The starting design is a helical minibinder of 81 residues, and the prediction finds no settled place for it on its target, a U-box domain-containing protein from Emiliania huxleyi.

Target sequence: SAEEDGSGQVREAGEAQEASPLPEPPEIFVCPITQELMQDPVMATDGHTYERHAVERWFATRLTSPKTGAALDLALLLPNHAMRHQIIEWREAHGWK

Starting design: GRGRRIIEKVMRRLARAEGSLDPILFLLSIVYEFLKELMRAGVSPEEEDEIFEEFIREIRKRYPEYADEVEEILREALRRR

Modelled complex:
């Protein structure tokens, strides 16, 4: 046989008891402030997307980019509906809660 | 008028960026550039509403695929002020 045996597939795919073996979410869906999968993604004027409640709390004390530290001139937050939909689809496809 | 100059300035900037940005970033550009110029002009609330309506008409003409979302976002942003 030219391949390794089938037992080489012990890739932990069957350990769903804790539900923690799920693939990590794509980094783009993770809020840079909370480090968690976003539920209400909003884009700030720095071009980065954050969890709404986290960036609102950030802007309550300072108007700077949470990701880069650069000063911002507007506290504008744009709902990122396309990303929110993508995150919901990702959760459903991967059993993520 | 001042409203027309604001809109023309924004539309020129958008034309320079169209086609070169990810759709979400272009959406940000539309909303950000308009709000930035509107706030800098310091117009009255009544004039603001007129400029907003004219801007949305221009966006529906030139970038119809973005118009509904731009309108929704801008109405919310202006309402919160």
């Amino acid at each position: 046989s030219a391949e390794e045996d089938g037992s080489g597939q012990v890739r932990e795919a069957g350990e769903a008891q804790e539900a923690s073996p799920l693939p990590e979410p794509p980094e783009i869906f993770v809020c840079p402030i909370t480090q968690e999968l976003m539920q209400d993604p909003v884009m700030a004027t720095d071009g980065h997307t954050y969890e709404r409640h986290a960036v609102e709390r950030w802007f309550a004390t300072r108007l700077t980019s949470p990701k880069t530290g650069a000063a911002l001139d507007l506290a504008l937050l744009l709902p990122n509906h396309a990303m929110r939909h993508q995150i919901i689809e990702w959760r459903e496809a991967h059993g993520w809660k | 008028g001042r409203g027309r100059r604001i809109i023309e300035k924004v539309m020129r900037r958008l034309a320079r960026a169209e086609g070169s940005l990810d759709p979400i970033l272009f959406l940000l550009s539309i909303v950000y550039e308009f709000l930035k110029e509107l706030m800098r002009a310091g117009v009255s609330p009544e004039e603001e509403d007129e400029i907003f309506e004219e801007f949305i008409r221009e966006i529906r003409k030139r970038y119809p695929e973005y118009a509904d979302e731009v309108e929704e976002i801008l109405r919310e942003a202006l309402r919160r002020r």

All structures and binding effects here come from computation, not from experiments. Each mutant carries substitutions in the binder and is compared with the working design, the best so far.

Q: What does L28E, in the binder's second helix, do?

A: It underperforms in silico and is dropped. Neither leucine nor the charged glutamate gives a reliable pose, so contacts cannot explain the difference.

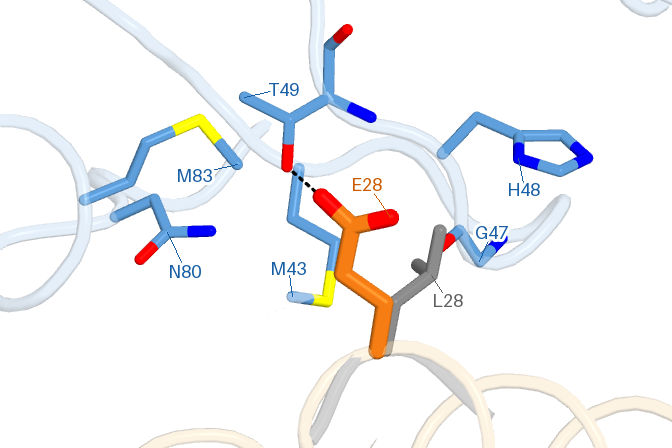
L28E near target Met43, Gly47 and Asn80, with the old binder overlaid on the new pose (old side chain gray, new orange, target residues blue). Dashes in these pictures mark polar contacts in a single prediction; the text counts only contacts that most of the models share.

Q: What about L28I with R80Y, in the fourth helix?

A: The pair comes out behind in the prediction. The binder's placement stays uncertain, and neither substitution can be singled out.

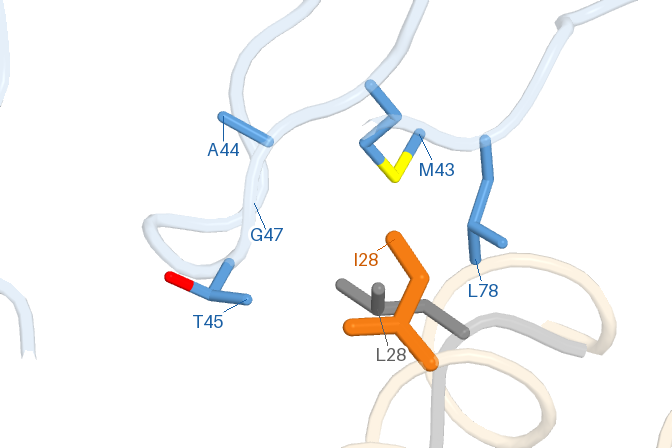
L28I near target Met43, Thr45 and Leu78.

Q: How does E69K, a charge reversal in the fourth helix, fare?

A: It is predicted to weaken binding. There is no dependable interface, before or after, to show why.

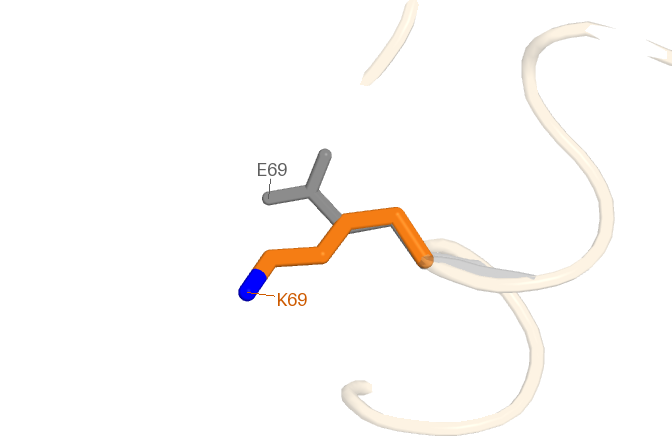
E69K, with the old binder overlaid on the new pose and no target residue close enough to draw.

Q: And L25V with Y32F, both in the second helix?

A: The result is a predicted loss. Shortening one side chain and removing the other's hydroxyl leaves the pose unresolved.

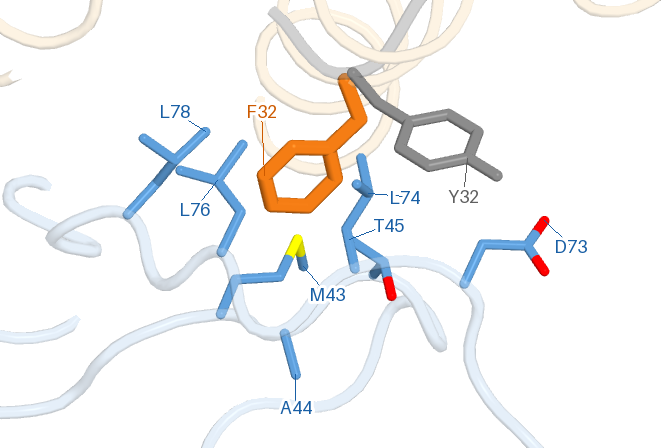
Y32F near target Thr45, Asp73 and Leu74.

Q: What comes of L27V, in the same helix?

A: This mutant underperforms in silico, again without a trustworthy pose to interpret. The starting sequence remains the working design.

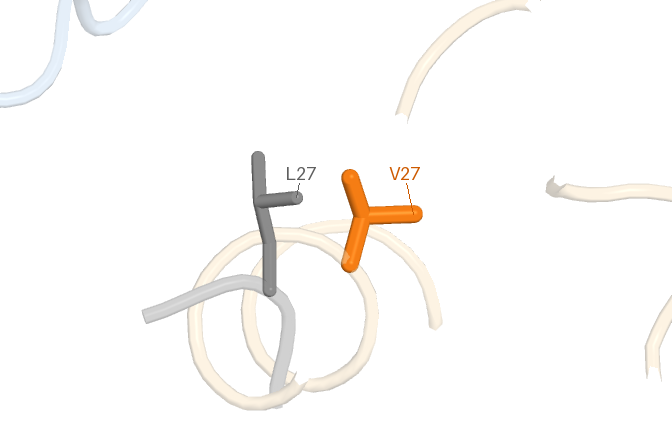
L27V, with no target residue close enough to draw.

Q: What happens with Y32H alone?

A: It brings a large predicted gain and becomes the working design. The binder now has a defined pose, with its His32 resting against target Thr45, Asp73 and Leu74 and hydrogen bonding to Asp73. Histidine is smaller than tyrosine and has ring nitrogens, which probably suits this partly polar spot.

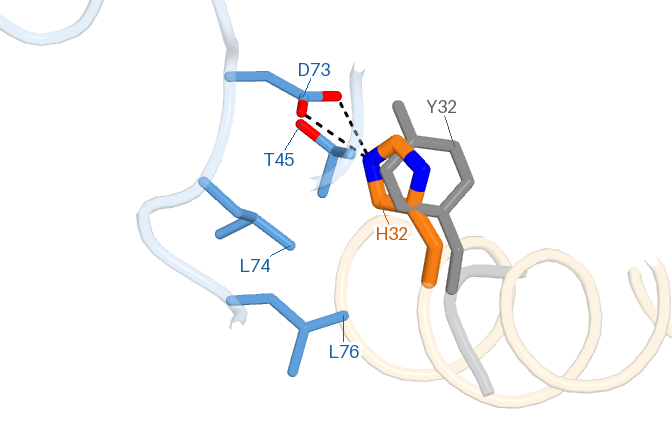
Y32H with target Thr45, Asp73, Leu74 and Leu76.

Q: What does L28I do in this background?

A: It comes out far behind in the prediction and is dropped. Binder Leu28 lies against target Met43, Thr45 and Leu78, but with isoleucine the pose becomes uncertain. Branching closer to the backbone may fit poorly among these particular neighbours.

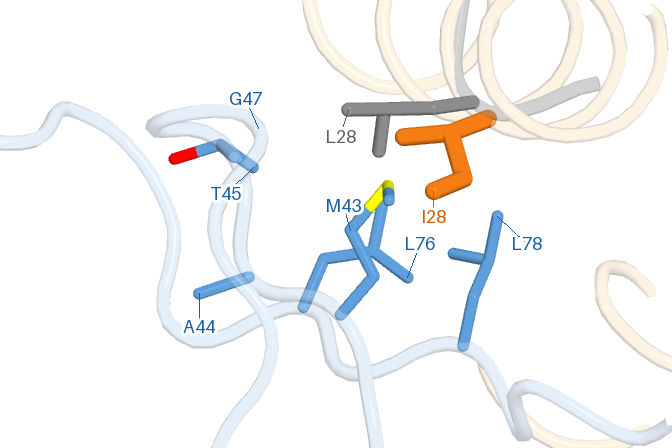
L28I overlaid on the earlier design's pose, near target Met43, Thr45 and Leu78.

Q: How does L25H fare?

A: It outperforms the working design in silico and is kept. Like the leucine, binder His25 contacts target Met43, and it adds a hydrogen bond to the backbone of target Gly47. A ring that offers both a packing surface and a polar group plausibly serves this site better.

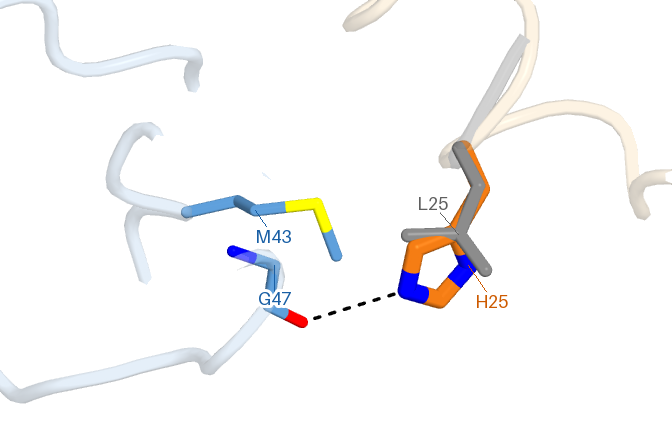
L25H with target Met43 and Gly47.

Q: What about H32N together with K36R, a turn further along the helix?

A: The pair is predicted to weaken binding greatly and is discarded. Binder Asn32 touches target Leu74 and Leu76 but gives up histidine's contact with Thr45 and its hydrogen bond to Asp73. Binder Arg36 forms a salt bridge with Asp73, which the lysine simply lay against. Elsewhere, binder His25 and Leu28 gain contacts while Met39 leaves target Leu74. Losing the histidine may be the main cost, though neither substitution is tested alone.

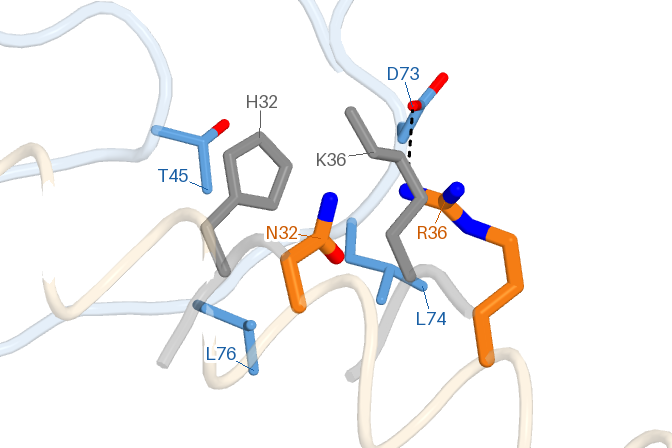
H32N and K36R with target Thr45, Asp73, Leu74 and Leu76.

Q: What is the effect of M39W, in the second helix?

A: Predicted binding is about level, so the methionine stays. Both side chains lean on target Leu74, and the bulkier ring finds no new partner.

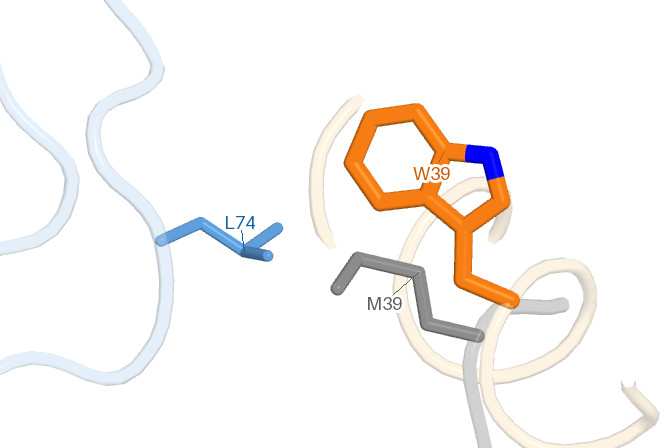
M39W with target Leu74.

Q: And H25N?

A: This is a large predicted loss, and the histidine is retained. Binder Asn25 only grazes target Met43 and Gly47, and the backbone hydrogen bond is gone. Polarity alone seems insufficient, perhaps because asparagine lacks the ring's reach and surface.

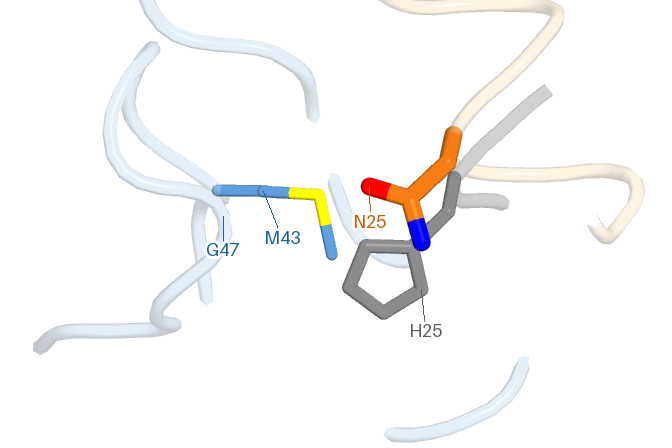
H25N with target Met43 and Gly47.

Q: What follows from G1S, at the binder's N-terminus, with V31M, in the second helix?

A: The mutant comes out ahead in the prediction, and both substitutions carry forward. Binder residue 1 has no lasting target contact in either form. Binder Val31 touches target Leu76, whereas the longer Met31 reaches Leu78.

Neighbouring contacts shift too. Binder Leu28 trades target Thr45 for Ala44 and Leu76. Binder His25 lies against Gly47 but loses its hydrogen bond there, and His32 loses its packing against Asp73. Better hydrophobic fit around Met31 is a plausible cause, although the pairing leaves that unproven.

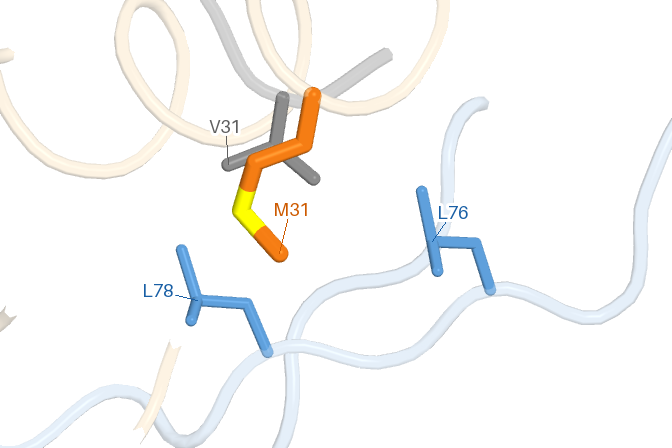
V31M with target Leu76 and Leu78.

Q: How does A77F, in the fourth helix, compare?

A: It makes little difference in silico and is not kept. Binder Ala77 hardly reaches target Leu76, while Phe77 covers both Leu74 and Leu76. Binder Met31 also gains Leu76, but binder Ile73 loses target Leu78, so the changes may cancel.

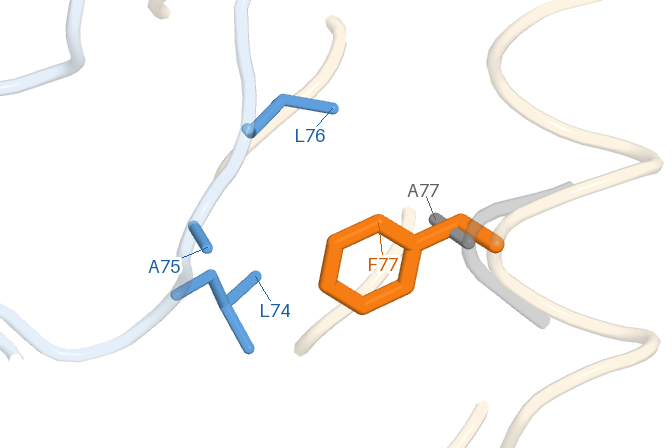
A77F with target Leu74, Ala75 and Leu76.

Q: What about L28I combined with Y66S, in the fourth helix?

A: Together they are predicted to strengthen binding, and both join the working design. Binder Ile28 keeps leucine's contacts with target Met43, Ala44, Leu76 and Leu78 and adds Thr45 and Leu77. Binder Tyr66 rests on target His81, whereas Ser66 makes no steady contact.

Since L28I alone fared badly earlier, its value appears to depend on context. Met31 or the loss of the bulky tyrosine may let it settle differently, but no mutant separates these possibilities.

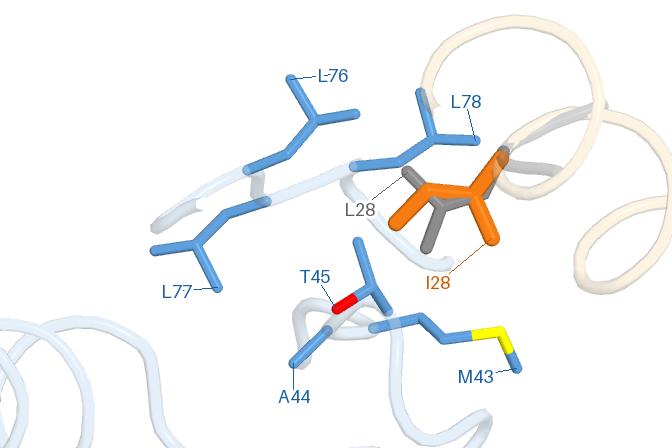
L28I with target Met43, Ala44, Thr45, Leu76, Leu77 and Leu78.

Q: What does E69W do?

A: It underperforms badly in silico and is dropped. Binder Glu69 sits against target Pro79 and His81 and hydrogen bonds to His81. With tryptophan, which is bulky and cannot accept that kind of bond, the model no longer places the binder reliably.

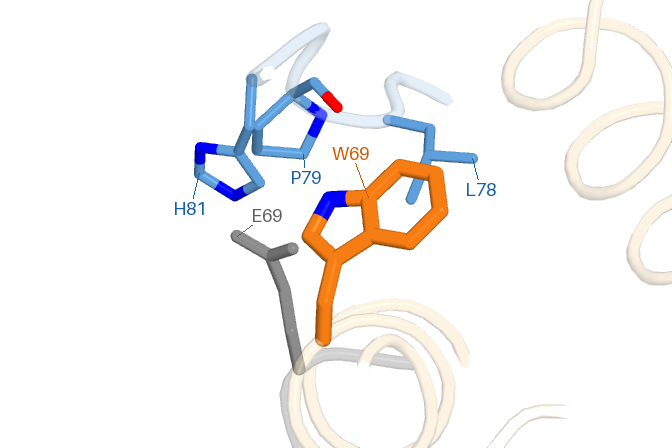
E69W overlaid on the earlier design's pose, near target Leu78, Pro79 and His81.

Q: And E69K in this background?

A: It comes out far behind in the prediction, so the glutamate stays. The defined pose disappears again. Lysine is flexible and polar but positively charged, which suggests that target His81 favors an acidic hydrogen bond acceptor here.

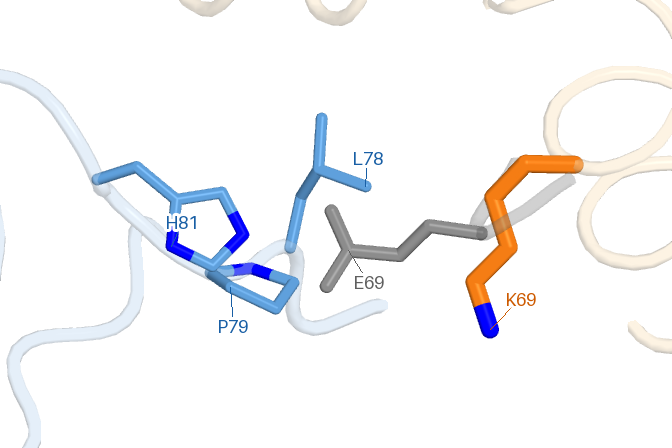
E69K with target Leu78, Pro79 and His81.

The best design overall carries G1S, L25H, L28I, V31M, Y32H and Y66S. It far outperforms the start in silico and has a confidently modelled interface.

Final design: SRGRRIIEKVMRRLARAEGSLDPIHFLISIMHEFLKELMRAGVSPEEEDEIFEEFIREIRKRYPESADEVEEILREALRRR

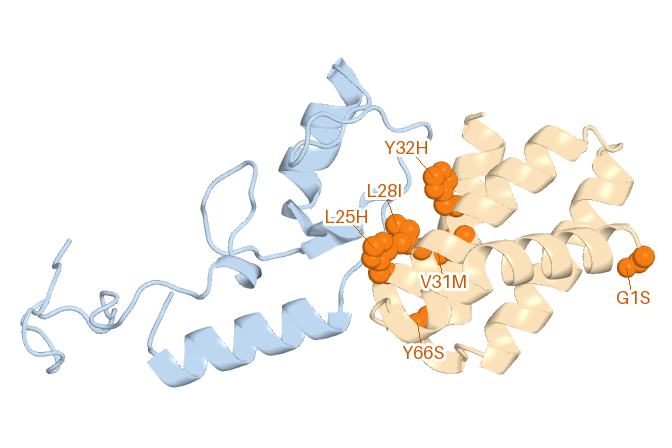
The final complex, with the target pale blue, the binder pale orange and side chains that differ from the start as orange spheres.

For this target, the predictions favor a hydrophobic helix face laid across its Met43, Leu74, Leu76 and Leu78. Binder Ile28 is central, supported by Ile24, Leu27, Met31 and Leu35 on the second helix and Ile73 on the fourth. The preferred shape at position 28 appears to depend on the surrounding sequence.

Around that core, they favor specific polar side chains: binder His25 against target Met43 and Gly47, binder His32 and Lys36 for a hydrogen bond and a salt bridge to target Asp73, and binder Glu69 for a hydrogen bond to target His81.

They disfavor asparagine at binder position 25, tyrosine at 32, the H32N and K36R pair, and tryptophan or lysine at 69. Larger aromatic side chains at 39 or 77 bring no predicted benefit.